# Nanobody design against a DUF1934 protein

The target is a DUF1934 domain-containing protein from an unclassified Ligilactobacillus.

Target sequence: MAERGIPVNIHIETRHWQDGERDDLTQDVTGHYVQMGDTLYLRYDEQLDNQPPAVVTMRIKADGTVRLSRNHEELQMKLFFAANQRVEATYRTPYGLIPIDTETTNLNVAVNRTPLMGTVAIDYRLYTDGQPLGKYQIRLHFNA

Starting nanobody, numbered sequentially rather than by an antibody scheme: EVQLVESGGGLVQAGGSLRLSCVASGITLRNNLSAWYRQPPGNERDWVATIFGSYTQYADSVKGRFTVSRDNAKNTLYLQMNSLEPEDTATYYCWDETSRIWGQGTLVTVSS

Here is the predicted structure of the unmutated complex.
Amino acid sequence: MAERGIPVNIHIETRHWQDGERDDLTQDVTGHYVQMGDTLYLRYDEQLDNQPPAVVTMRIKADGTVRLSRNHEELQMKLFFAANQRVEATYRTPYGLIPIDTETTNLNVAVNRTPLMGTVAIDYRLYTDGQPLGKYQIRLHFNA
Amino acid sequence: EVQLVESGGGLVQAGGSLRLSCVASGITLRNNLSAWYRQPPGNERDWVATIFGSYTQYADSVKGRFTVSRDNAKNTLYLQMNSLEPEDTATYYCWDETSRIWGQGTLVTVSS
């Protein structure tokens, strides 16, 4: 808890496709970068109007796998990305777990320590209870 | 600029049916976790149903009688209420995870 890490600027674009429609969301936030062993953590607060912020943590392991958690009050979504794999994820609500899976179709991470900057690109499909929910892309850039 | 507007409430006899609507603007409901809540007169707000994608969950008191659905083209959340009982009398609110706002609610009164 006392380890805040290095402050970074984070630019995030997310895209979602369902039923021939596309929705885009762009955010610019400040957050923190922490290197712990072979795992990199990016953590930021997603600011929301008239609400407590959502806390987002992206964990990037040396093997290239990525975990994304988003905690907002009592809701917690944990997504797991591994190249060309479909893996179980979790969405915890006060009313129970919603069964979800992620199927990663593209996963690229590039991090430079000097100067500190990096990119994360994730293409995936989301499933809920075995049924397709849509296609998604995350494009994240950070720098100190 | 984000709004959730509930409609479709009214007075209905026990055993009857109503369909509530919640039209969203300023956000897209597709793929969001959305929910219906209700507040009986003089009581706390209670969870009724949740929808995320095609996955739905219901409170025990409404299972088999209520169905939540969403029409993504109309950006609208629905609650189909069948076999209504006087205990279902409440103001019904829709809610969306992204905005975390409440609508103004729509009153449902079920008479015996």

All structures here are computed models, and every effect on binding is a prediction, not a measurement.

## CDR1 and the target's strands

The first mutant, Leu33Ile in CDR1, is predicted to be strongly deleterious. Leu33 rests against target Leu75 and Tyr91, whereas the isoleucine version cannot be placed reliably on the target. Isoleucine branches closer to the backbone, which may fit poorly in this particular setting. The starting sequence remains the working design.

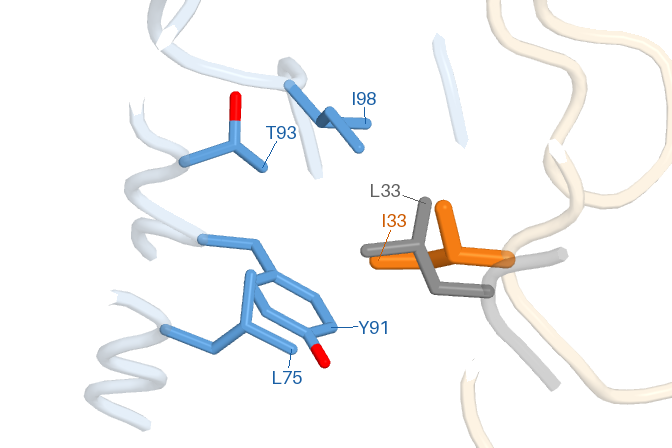
Leu33Ile, with the old side chain in gray, the new one in orange, and target Leu75, Tyr91, Thr93 and Ile98 in blue. These views use one predicted model apiece and draw its polar contacts as dashes; only those that persist from model to model count as bonds in the text.

Arg30Tyr, also in CDR1, is predicted to be neutral and is not kept. Arginine forms a salt bridge with target Asp23 and lies against His16, Gln18 and Glu21. Tyrosine retains only Gln18, while binder Ser54 picks up target Gln131. The salt bridge therefore seems dispensable.

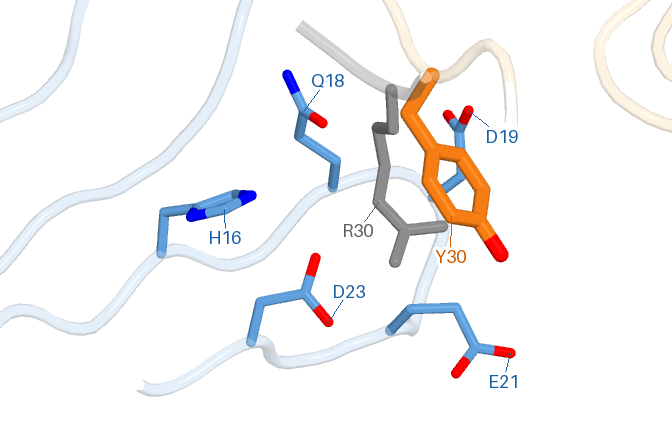
Arg30Tyr beside target His16, Gln18, Glu21 and Asp23.

## CDR3, CDR2 and the region around target Tyr91 and Tyr95

In CDR3, Glu97Val is predicted to be severely damaging and is discarded. The glutamate accepts a hydrogen bond from target Tyr91, which a valine side chain cannot do. With no dependable model of the mutant complex, however, the loss cannot be pinned on that bond.

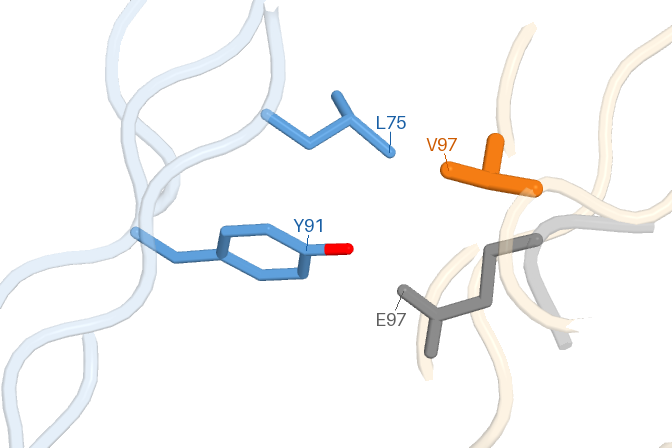
Glu97Val, overlaid on the earlier design's pose, with target Leu75 and Tyr91.

Thr50Lys in CDR2 is predicted to be highly deleterious, so threonine stays. Thr50 only grazes target Tyr95, and the mutant has no convincing binding mode. A long, charged side chain may be hard to accommodate beside this ring.

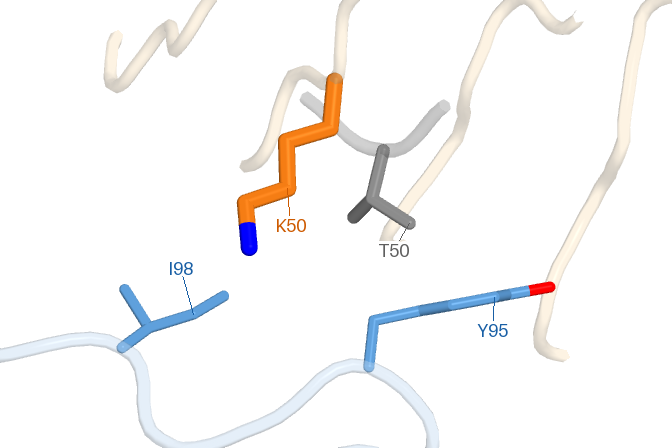
Thr50Lys near target Tyr95 and Ile98.

Further along CDR2, Tyr55Trp is predicted to be strongly advantageous and becomes the working design. Tryptophan keeps the tyrosine's contacts with target Ile98, Pro99 and Asp129 and also reaches Tyr95. Binder Leu33 now meets target Thr93 and Tyr95, and binder Thr50 settles against Tyr95, although Glu97 loses its hydrogen bond to target Tyr91. The larger indole ring plausibly seats this target loop more snugly against the nanobody.

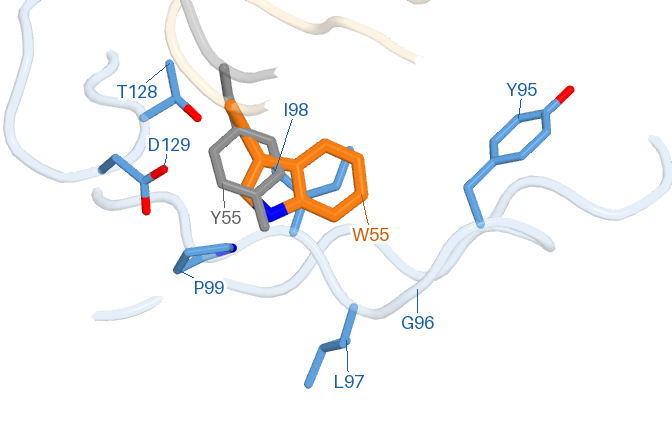
Tyr55Trp with target Tyr95, Ile98, Pro99 and Asp129.

Gly53Tyr, in the same binder loop, is predicted to be very damaging and is dropped. Glycine lies just within reach of target Thr128 and Leu133. Tyrosine touches Gln18 and Leu133, hydrogen bonding to the former and to the latter's backbone. Binder Trp55 also gains target Gly96, and binder Arg100 bonds to target Gln51. Against this, binder Phe52 loses target Thr128, and Ser54 loses both its bond to the Thr128 backbone and its contact with target Gln131. The added bulk appears to displace neighbors that matter more than the new contacts.

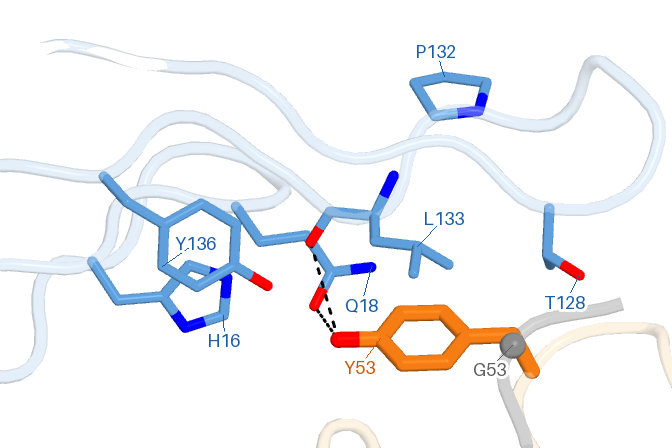
Gly53Tyr among target Gln18, Thr128 and Leu133.

Combining Ser54Thr in CDR2 with Glu97Ala, Thr98Gln and Ser99Asn in CDR3 is predicted to be strongly deleterious. In the working design, Ser54 engages target Thr128 and Gln131, Glu97 leans on target Leu75, and the Thr98 backbone bonds to target Gln51, which Ser99 brushes. The mutant yields no trustworthy complex, and no single substitution can be blamed. None is kept.

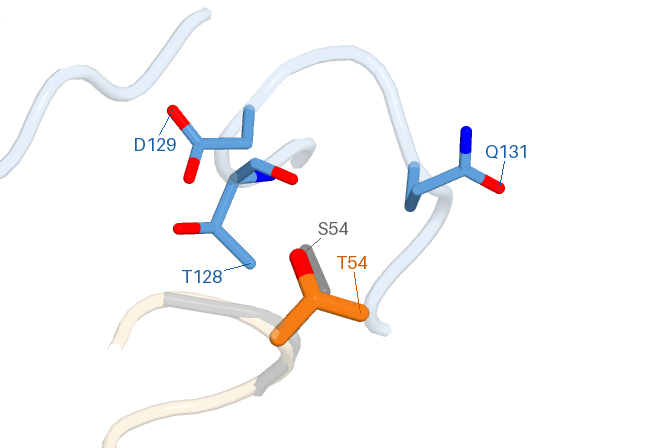
Ser54Thr, overlaid on the earlier design's pose, with target Thr128, Asp129 and Gln131.

The mutant carrying Thr50Asn, Phe52Tyr, Glu97Arg and Thr98Arg is predicted to be severely damaging and is set aside. It alters the contact of Thr50 with target Tyr95 and adds a hydroxyl to Phe52, which sits among target Tyr91, Ile98, Thr128 and Leu133. It also puts two positive charges where CDR3 meets target Leu75 and Gln51. Extra polarity may suit the hydrophobic contacts poorly, but the mutant's placement is uncertain and the four effects cannot be separated.

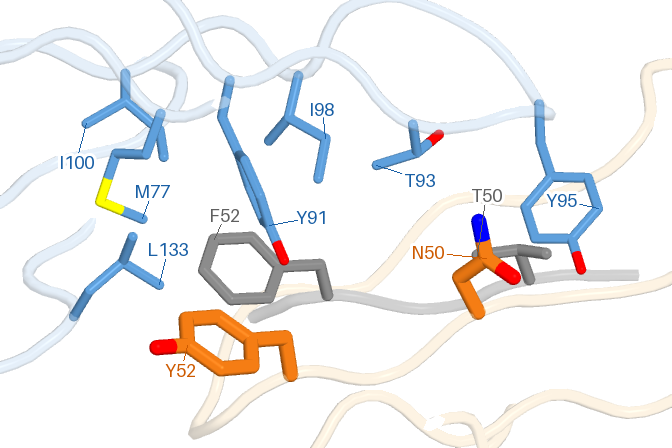
Phe52Tyr and Thr50Asn with target Tyr91, Tyr95, Ile98 and Leu133.

## Binder position 33 and its surroundings

Leu33Tyr is predicted to be highly deleterious and is not adopted. Leucine at this stage contacts target Leu75, Thr93 and Tyr95, while the tyrosine mutant finds no well-defined position on the target. The space may be too small for an aromatic ring.

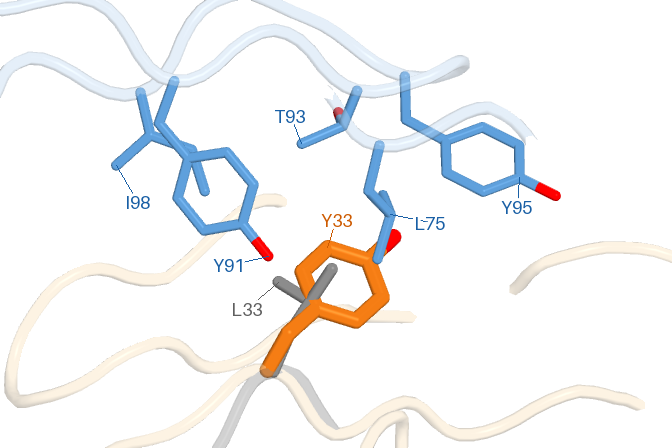
Leu33Tyr facing target Leu75, Tyr91, Thr93 and Tyr95.

Leu33Ile, now made alongside Trp55, is predicted to be beneficial and joins the working design. Isoleucine keeps target Leu75, Thr93 and Tyr95 and adds Tyr91 and Ile98. Target Tyr95 also gains a contact from binder Ala35 and a hydrogen bond from Glu97. These gains apparently outweigh the approach of Glu97 to the like-charged target Glu74 and a lost bond between binder Asn31 and target His16. Only Trp55 distinguishes this mutant from the first, so one background change can reverse a substitution's predicted effect.

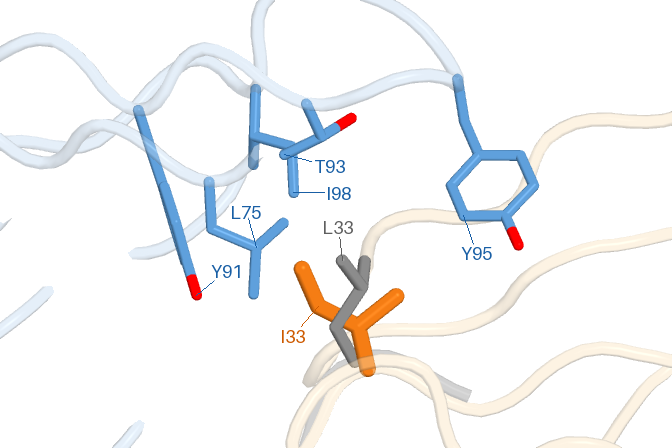
Leu33Ile with target Leu75, Tyr91, Thr93, Tyr95 and Ile98.

Together, Ile33Leu, Trp55Tyr, Gln57Lys and Glu97Gly are predicted to be very damaging, leaving the working design unchanged. All four original residues meet target Tyr95, Gln57 only faintly, and no reliable complex emerges after the change. Undoing two favorable substitutions while removing the Glu97 side chain is a likely cause, though individual contributions are unknown.

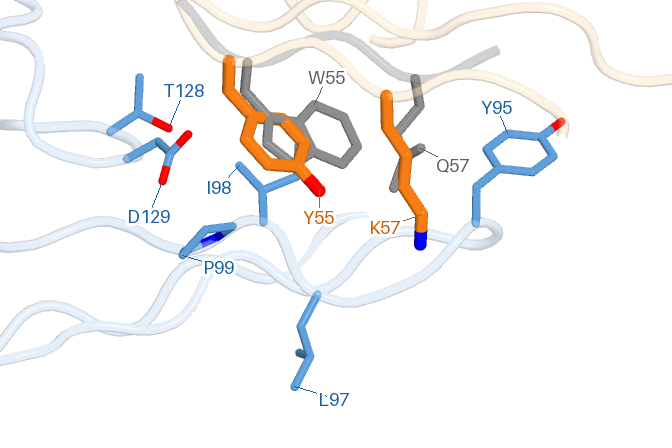
Trp55Tyr and Gln57Lys near target Tyr95, Ile98, Pro99 and Asp129.

## CDR3 beside target Gln51 and Glu73

Arg100Ser is predicted to be strongly deleterious, and arginine is retained. It lies against target Glu73, whereas serine merely skims Gln51. Binder Ala35 loses target Tyr95 and Trp55 loses target Pro99, although Glu97 moves clear of target Glu74. A long, positive side chain by this acidic loop may help orient the whole nanobody.

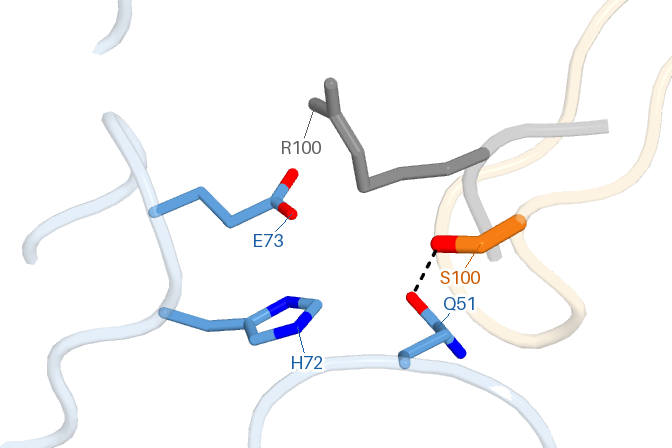
Arg100Ser with target Gln51, His72 and Glu73.

Next door, Ser99Ala is predicted to be tolerated, with no clear gain, and is not carried forward. A hydrogen bond from the Ser99 backbone to target Gln51 gives way to a marginal contact, suggesting that neither this bond nor the hydroxyl contributes much.

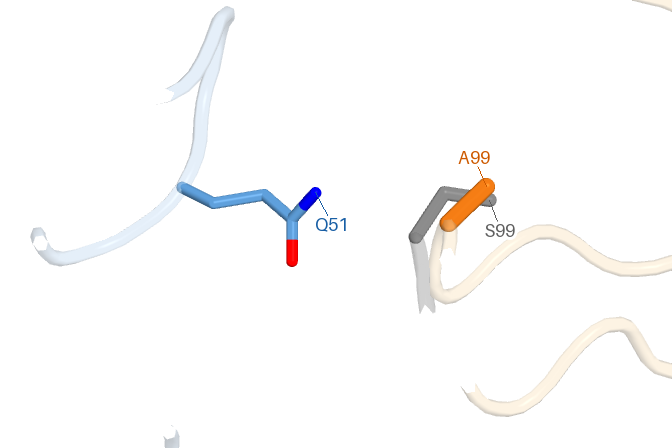
Ser99Ala beside target Gln51.

The charge reversal Glu97Lys is predicted to be severely damaging, so glutamate stays. Lysine keeps target Leu75 and removes the like-charge pairing with Glu74, and both it and binder Arg100 form salt bridges to target Glu73. Binder Asn31 and Trp55 gain contacts too. However, position 97 no longer touches or bonds to target Tyr95, binder Ile33 loses target Thr93 and Ile98, and Arg30 loses target His16. Better charge matching seems unable to repay the disturbed central packing.

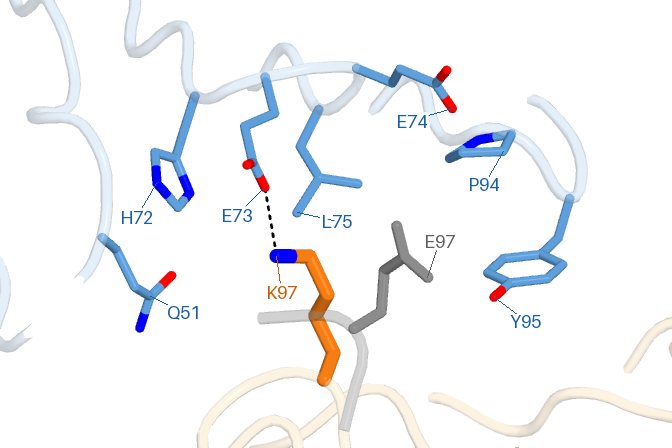
Glu97Lys with target Glu73, Glu74, Leu75 and Tyr95.

## The center and rim of the interface

A mutant spanning all three CDRs, with Ile33Val, Gln57Lys, Thr98Asn and Ser99Asn, is predicted to be advantageous and becomes the working design. Valine keeps only target Tyr91 and Tyr95 from the isoleucine's partners. Two glancing contacts firm up: Lys57 hydrogen bonds to the backbone of target Tyr95, and Asn98 rests on target Leu75. Position 99 loses its backbone bond to target Gln51. Binder Tyr37 also closes against Tyr95, and Glu97 leaves the vicinity of target Glu74. The benefit can be assigned only to the set.

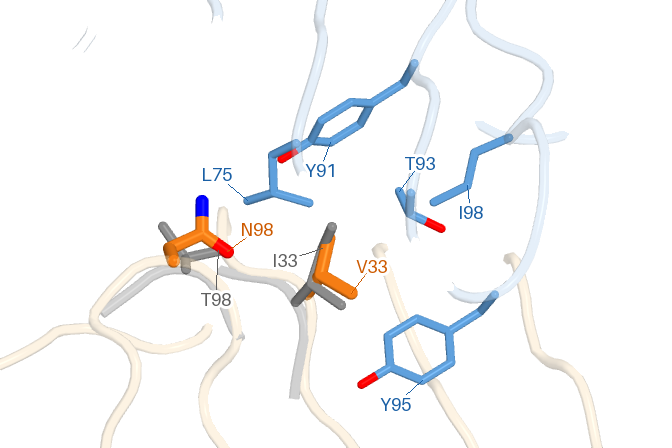
Ile33Val and Thr98Asn with target Leu75, Tyr91 and Tyr95.

Asn31Leu in CDR1 is predicted to be neutral, and asparagine remains. Asn31 touches and hydrogen bonds to target His16 and Tyr136, while leucine simply lies against His16. These bonds appear to offer little net advantage, perhaps because polar groups must give up water to form them.

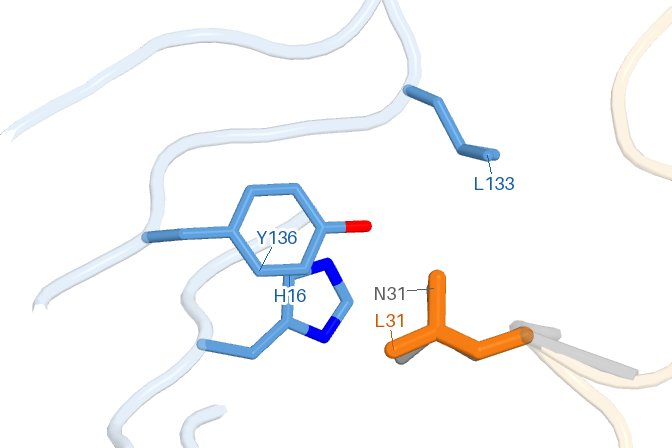
Asn31Leu near target His16, Leu133 and Tyr136.

## The whole interface

The best design carries Leu33Val, Tyr55Trp, Gln57Lys, Thr98Asn and Ser99Asn. It is predicted to be a large improvement on the start, and its interface is modeled with confidence.

Final sequence: EVQLVESGGGLVQAGGSLRLSCVASGITLRNNVSAWYRQPPGNERDWVATIFGSWTKYADSVKGRFTVSRDNAKNTLYLQMNSLEPEDTATYYCWDENNRIWGQGTLVTVSS

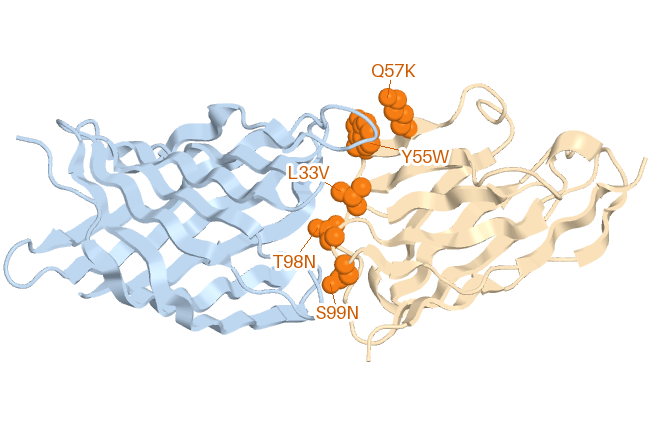
The final complex, with the target in pale blue, the binder in pale orange and the side chains that differ from the start as orange spheres.

The predictions favor a binder that surrounds target Tyr95, here with Val33, Ala35, Thr50, Trp55, Lys57, Glu97 and framework Tyr37 and Trp47. Tryptophan at 55 brings the clearest gain. With it present, position 33 suits a beta-branched hydrophobic residue: isoleucine, or valine in combination with Lys57, Asn98 and Asn99. The models also favor keeping threonine at 50, glycine at 53, glutamate at 97 and arginine at 100. Phe52 supplies hydrophobic packing and Ser54 bonds to target Thr128, though neither is tested alone.

Binder positions 30, 31 and 99 appear more forgiving. The predictions argue against tyrosine at 33 or 53, lysine at 50, valine or lysine at 97 and serine at 100, and more broadly against gaining hydrogen bonds or salt bridges at the expense of established packing.